# A nanobody against an Undibacterium DUF1311 protein

The target is a DUF1311 domain-containing protein from Undibacterium.

Target sequence: MKKSLLFKYLATGIFALSASMSWAAQSAAVCTNTKDNAELMECLNEQINLRAAKLRKYLAAARKLEKMAGGTDKELVETQKIWTKYSDQHCEYVFRREPGTSRYRYSAECQIRMLDDRIYEIWVDYLAYYDERNPLLPNPKK

Starting nanobody, numbered sequentially along the chain: DVQLVESGGGLVQPGGSLRLSCAASESIVDFYSLAWYRQGPGEQRELVAVIFVSGSIYYADSVKGRFTISRDNAKNMVYLLMSNLRPEDTAVYYCNRFGYEPWGQGTQVTVSS

A model of the two together, with the target as the first chain:
């Protein structure tokens, strides 16, 4: 009961950690073929720039729709400024809290997550309902 | 879309000083963590300094004590004050959002006798 029960409990905890690693690997399969840290960081920074360009594209489409029929994109622009400050400050803390050279990787991965989530938010709230059958831009999660 | 434009490069003698400027197209320099990068001839681009959204500052070891990054929100400007310049500081200097690849023309700094 005592030691054997503790082993079963610890084994369950180890299994949960393994499941978490498998989940993360499935959702972020980028830059997996790099040879060293320099190539990895160059690849991650390129992925940030590609996503930044995609966010600009989705934002431009959303702003255009908001301005139709006498509307305004003012609130979208303001919320995007707030989001930008939040994302940079959050990923700054990810960078600062990490003591080793991994801080650069963790901060880059943080930016990638923030960008992917924001692109999806813009699509869901501004673009997916323009034409329910044919959204103006594709679902960024497919 | 914010544009960032570098200026203030030039030719200086070793031990000299130079101030680089980075002008933003909008009043948002305190919304970004902004960085200076540099790339010497035949070298990879390297991080020089960061001024974070929080106001915290990071310097590469090669420039600590010689370079100072600052921002002026009222002027939409970020600066890099470079002092005690050395020939190895010769590079094209770029300003961009931290974590993003530089995409501007940059500004040339040449330290030569």
């Amino acid at each position: 009961m005592k030691k054997s029960l503790l082993f079963k409990y610890l084994a369950t905890g180890i299994f949960a950690l393994s499941a978490s690693m498998s989940w993360a690997a499935q959702s972020a399969a980028v830059c997996t073929n790099t040879k060293d840290n320099a190539e990895l960081m160059e690849c991650l920074n390129e992925q940030i720039n590609l996503r930044a360009a995609k966010l600009r594209k989705y934002l431009a489409a959303a702003r255009k729709l908001e301005k139709m029929a006498g509307g305004t994109d003012k609130e979208l622009v303001e919320t995007q400024k707030i989001w930008t400050k939040y994302s940079d400050q959050h990923c700054e803390y990810v960078f600062r809290r990490e003591p080793g050279t991994s801080r650069y990787r963790y901060s880059a991965e943080c930016q990638i997550r923030m960008l992917d989530d924001r692109i999806y938010e813009i699509w869901v709230d501004y673009l997916a309902y323009y034409d329910e059958r044919n959204p103006l831009l594709p679902n960024p999660k497919k | 879309d914010v544009q960032l434009v570098e200026s203030g490069g030039g030719l200086v003698q070793p031990g000299g000083s130079l101030r680089l400027s980075c002008a933003a197209s909008e009043s948002i320099v305190d919304f970004y963590s902004l960085a200076w990068y540099r790339q010497g001839p035949g070298e990879q681009r390297e991080l020089v300094a960061v001024i974070f959204v929080s106001g915290s500052i990071y310097y590469a070891d090669s420039v600590k004590g010689r370079f100072t990054i600052s921002r002026d929100n009222a002027k939409n400007m970020v600066y890099l004050l470079m002092s005690n310049l050395r020939p190895e500081d010769t590079a094209v200097y770029y300003c961009n959002r931290f974590g993003y690849e530089p995409w501007g023309q940059g500004t040339q700094v040449t330290v030569s006798s």

All structures and binding outcomes here are computed predictions, not laboratory measurements.

## CDR1, CDR2 and the surface from Lys81 to Phe95

The first candidate combines Y32K and S33R in CDR1. The binder's Tyr32 rests on the target's Thr84, and Ser33 makes a backbone hydrogen bond to the target's Asp88. The mutations are predicted to compromise affinity severely. No reliable binding arrangement emerges, so neither can be singled out.

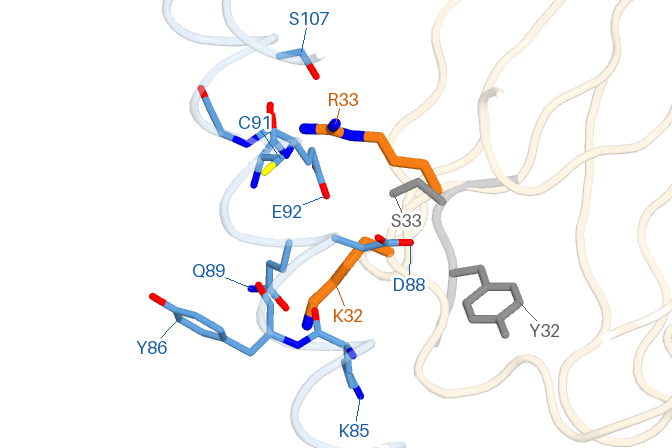
Y32K and S33R overlaid on the earlier pose near the target's Lys85, Asp88 and Glu92, with old side chains gray, new ones orange and target residues blue. Throughout, dashed lines are the polar contacts of just the one model drawn; the discussion ignores those that don't recur across predictions.

The next pairs V53H in CDR2 with F98I in CDR3. Val53 lies against the target's Lys85, Asp88 and Gln89, and Phe98 against its Phe95. The computed effect on binding is a large reduction, with no dependable pose. Histidine may crowd the valine's place, or isoleucine may poorly replace an aromatic contact.

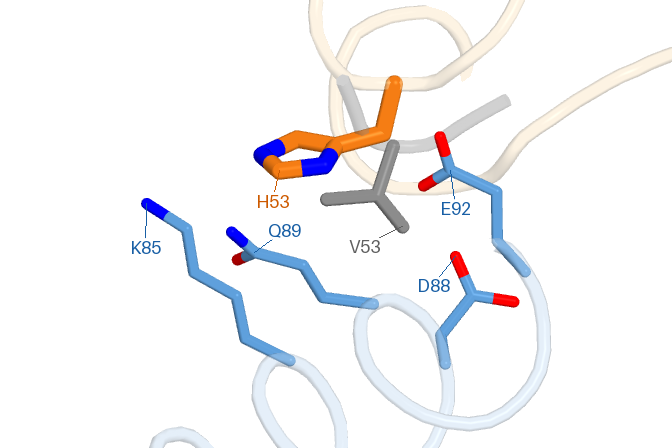
V53H beside the target's Lys85, Asp88, Gln89 and Glu92.

Y32D with V53P alters the contacts with the target's Thr84 and its Lys85–Gln89 patch. This variant is predicted to engage the target far less strongly than the starting design, and its placement is uncertain. Lost ring packing and a backbone constrained by proline are both possible causes.

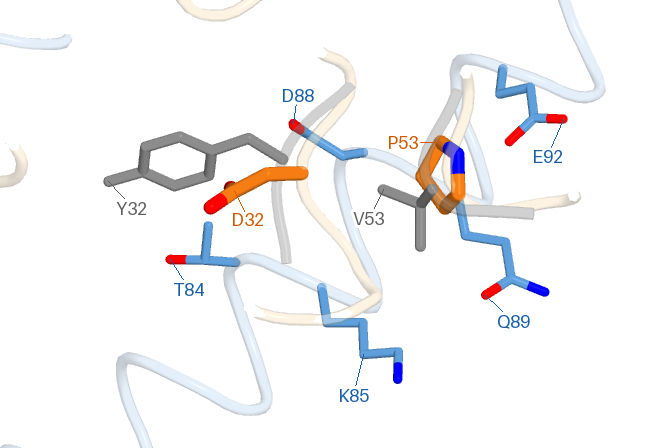
Y32D and V53P overlaid on the earlier pose near the target's Thr84, Lys85 and Asp88.

Y32S and F52L replace the ring on the target's Thr84 and the CDR2 ring on its Glu92 and Phe95. The pair is expected to weaken affinity sharply, again without a credible pose. The smaller side chains may cover too little surface.

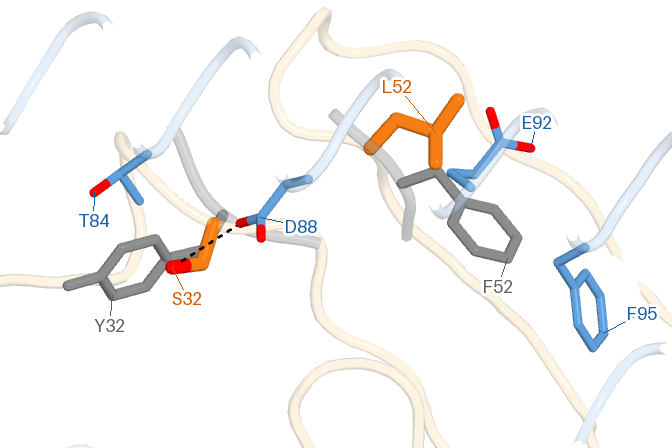
Y32S and F52L near the target's Thr84, Asp88, Glu92 and Phe95.

F31L changes a CDR1 residue lying against the target's Lys81 and Lys85. Its predicted effect on binding is an improvement, making this the best design so far. Leu31 touches the same lysines, while the binder's Glu101 loses a backbone hydrogen bond to the target's Asn49. An aliphatic group may suit the lysines' hydrocarbon stems, but the contacts do not explain the gain.

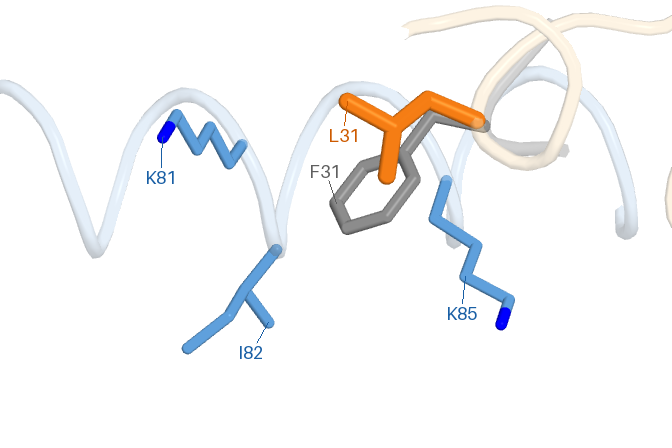
F31L beside the target's Lys81, Ile82 and Lys85.

## Polar contacts at Asn49, Asp88 and Glu92

S33N and E101G come next. Ser33 bonds through its backbone to the target's Asp88, and Glu101 in CDR3 packs against the target's Asn45 and Asn49. The variant is predicted to bind more strongly than the best design so far, and both mutations are carried forward. Asn33 keeps the backbone bond, packs against Asp88 and also bonds to that residue's main chain. Gly101 restores the bond to Asn49, while the binder's Gly99 and Tyr100 gain hydrogen bonds to the target's Asn45 and Gln111, respectively. A better-seated CDR3 may contribute, though the credit is shared.

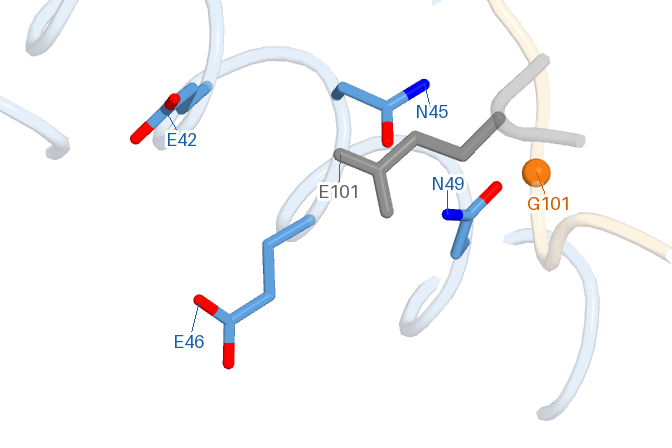
E101G near the target's Glu42, Asn45, Glu46 and Asn49.

S56R lengthens a CDR2 residue that only grazes the target's Glu92 and Arg96. The mutation leaves predicted affinity about unchanged and is not kept. Arg56 forms a salt bridge with Glu92 but approaches the like-charged Arg96. The binder's Phe52 and Val53 lose some packing, and Ser54 loses its backbone bond to Glu92, so gains and losses probably cancel.

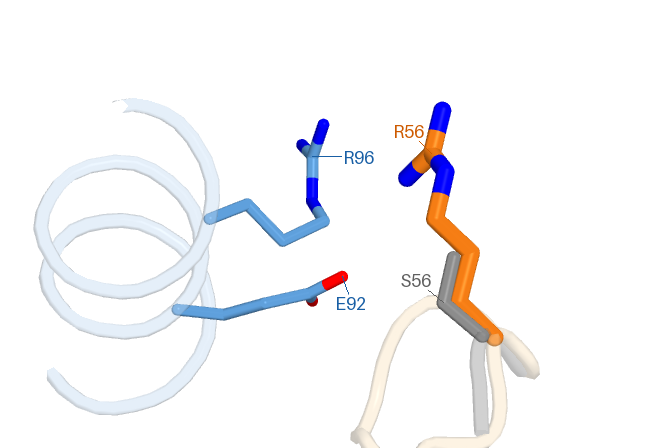
S56R beside the target's Glu92 and Arg96.

D30E accompanies F52K. Asp30 hardly reaches the target's Lys85, whereas Phe52 contacts its Glu92, Phe95 and, in this design, Arg96. The modelled effect on binding is a steep reduction, with no trustworthy pose. Trading a well-packed ring for a positive charge near Arg96 is the likelier cause, though it is not isolated.

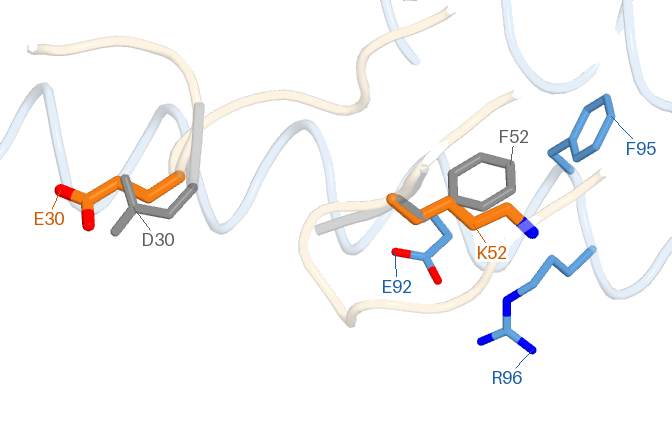
D30E and F52K overlaid on the earlier pose near the target's Glu92, Phe95 and Arg96.

## The surfaces around Ile48 and Thr84

L31P and Y100R replace the leucine on the target's Lys81 and Lys85 and the CDR3 tyrosine that touches its Ile48 and Ala52 and hydrogen-bonds to Gln111. The variant is predicted to engage the target much less strongly. Pro31 makes no lasting contact. Arg100 leaves Ile48 and Ala52, bonds to the target's Arg56, Ser87 and Gln111, and forms a salt bridge with Asp88, while the binder's Arg97 loses its own bridge to Asp88. The new polar contacts apparently cannot repay the lost packing.

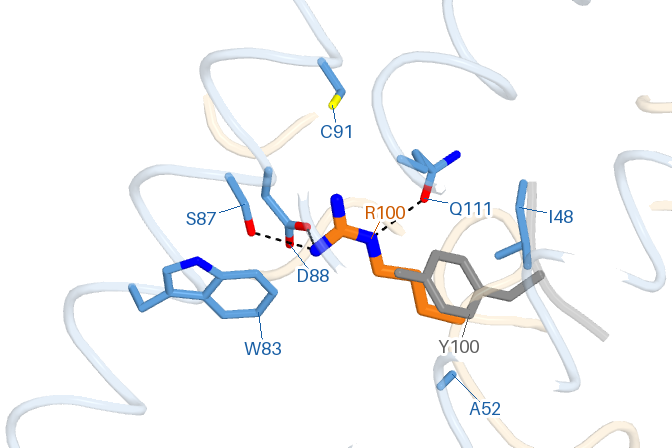
Y100R among the target's Ile48, Ala52, Ser87, Asp88 and Gln111.

Y32D, now alone, replaces the ring on the target's Thr84. The mutation is predicted to compromise affinity heavily, and no convincing pose remains. It could therefore account for its earlier result with V53P. Lysine, serine and aspartate have all appeared here in much poorer candidates, suggesting that the ring matters more than any particular charge.

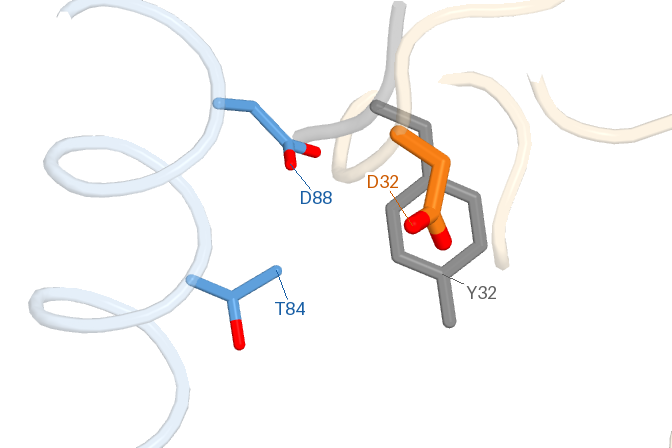
Y32D near the target's Thr84 and Asp88.

Y100L puts an aliphatic side chain in place of the tyrosine spanning the target's Ile48, Ala52 and Gln111. Against the best design so far, the computed effect is a large reduction in binding. Leu100 retains only Ile48, and the binder's Gly99 and Val53 lose contacts with the target's Asn45 and Gln89. The site seems to need tyrosine's reach and polar tip as well as its hydrophobicity.

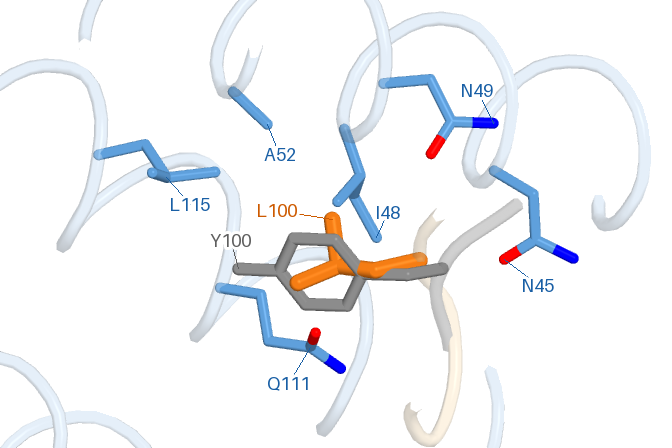
Y100L near the target's Ile48, Ala52, Gln111 and Leu115.

## CDR3 and the flanking loops

F52I and G99F change the ring on the target's Glu92, Phe95 and Arg96 and the glycine whose backbone bonds to its Asn45. The variant is expected to bind far less strongly, and no pose is well supported. Every candidate replacing Phe52 has fared badly, but this pair cannot separate the loss of one ring from the addition of another.

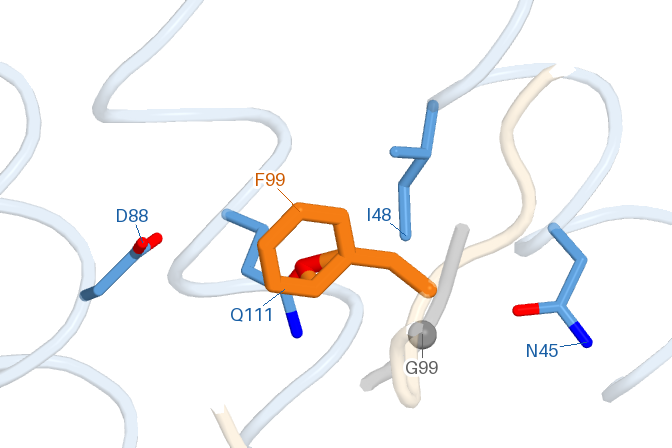
G99F near the target's Asn45, Ile48, Asp88 and Gln111.

D30W and G101K enlarge an aspartate that brushes the target's Lys85 and a glycine bonded to its Asn49. The mutations spare predicted affinity without improving it, and are not retained. Trp30 packs against Lys85, while Lys101 keeps the backbone bond, touches the target's Asn45 and forms a salt bridge with its Glu42. Among other shifts, the binder's Tyr100 loses its hold on Gln111, which may offset these additions.

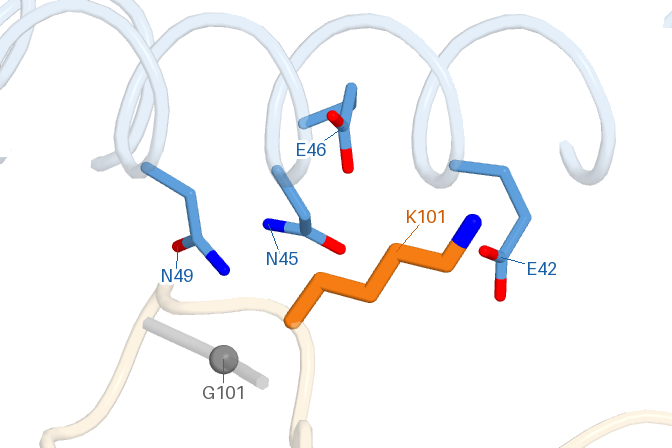
G101K near the target's Glu42, Asn45, Glu46 and Asn49.

D30S with G99F again changes the aspartate near the target's Lys85 and the glycine bonded to its Asn45. The predicted effect on binding is an improvement, and this becomes the best design so far. Ser30 remains marginal. Phe99 keeps the backbone bond and nestles among the target's Met41, Ile48, Tyr104, Ser107 and Ala108. Filling this largely hydrophobic pocket probably drives the gain, although D30S may contribute. The earlier result with G99F now points toward its partner, F52I.

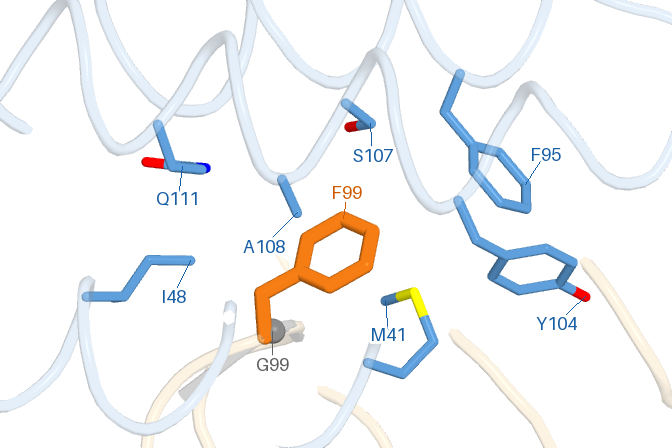
G99F among the target's Met41, Ile48, Tyr104, Ser107 and Ala108.

Y100I comes with P102L. Tyr100 now covers the target's Leu115 as well as Ile48, Ala52 and Gln111, while Pro102 skims its Asn49. The variant is predicted to engage the target far less strongly than the best design so far. Leu102 stays peripheral, and Ile100 touches only Ile48. The resemblance to Y100L suggests that losing the tyrosine is the main cause.

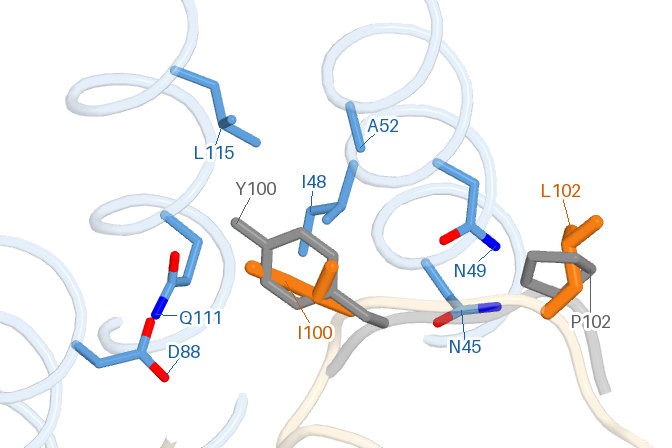
Y100I and P102L near the target's Ile48, Asn49, Ala52, Gln111 and Leu115.

S30G and S54M replace a serine at the fringe of the target's Lys85 and a CDR2 serine bonded to its Glu92 through both backbone and side chain. The mutations are predicted to compromise affinity greatly, leaving no reliable pose. Methionine cannot reproduce the hydroxyl's hydrogen bond, though glycine might also loosen CDR1.

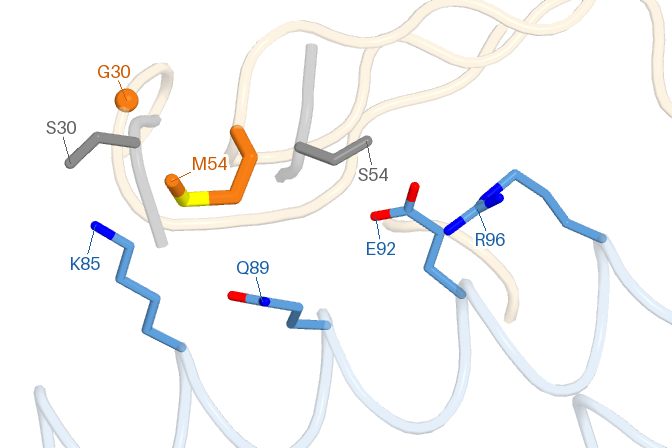
S30G and S54M near the target's Lys85, Gln89, Glu92 and Arg96.

## The whole interface

The best design overall carries D30S, F31L, S33N, G99F and E101G. It is predicted to bind far better than the starting nanobody, with a confidently modelled interface.

Final sequence: DVQLVESGGGLVQPGGSLRLSCAASESIVSLYNLAWYRQGPGEQRELVAVIFVSGSIYYADSVKGRFTISRDNAKNMVYLLMSNLRPEDTAVYYCNRFFYGPWGQGTQVTVSS

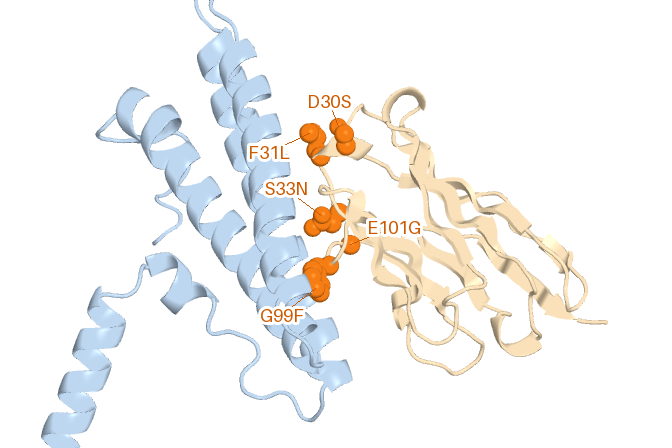
The final complex, with the target pale blue, the binder pale orange and side chains that differ from the start as orange spheres.

The predictions favor aromatic side chains on this helical surface. The binder's Phe99 fills the pocket around the target's Met41, Ile48 and Tyr104, and Tyr100 reaches from Ile48 to Gln111. Tyr32 covers the target's Thr84, while Phe52 and Phe98 meet its Phe95. Of these, only Tyr32 and Tyr100 are tested by single mutations.

Around the rings, the favored binder has leucine at 31 and valine at 53 against the target's Lys85, Asn33 and Arg97 at its Asp88, and Ser54 at its Glu92. Glycine at 101 suffices for the backbone bond to the target's Asn49.

The predictions discourage aliphatic, small polar or charged replacements for the rings at 32, 52 and 100. Candidates adding salt bridges at 56 or 101 bring no net computed gain, probably because they disturb existing contacts.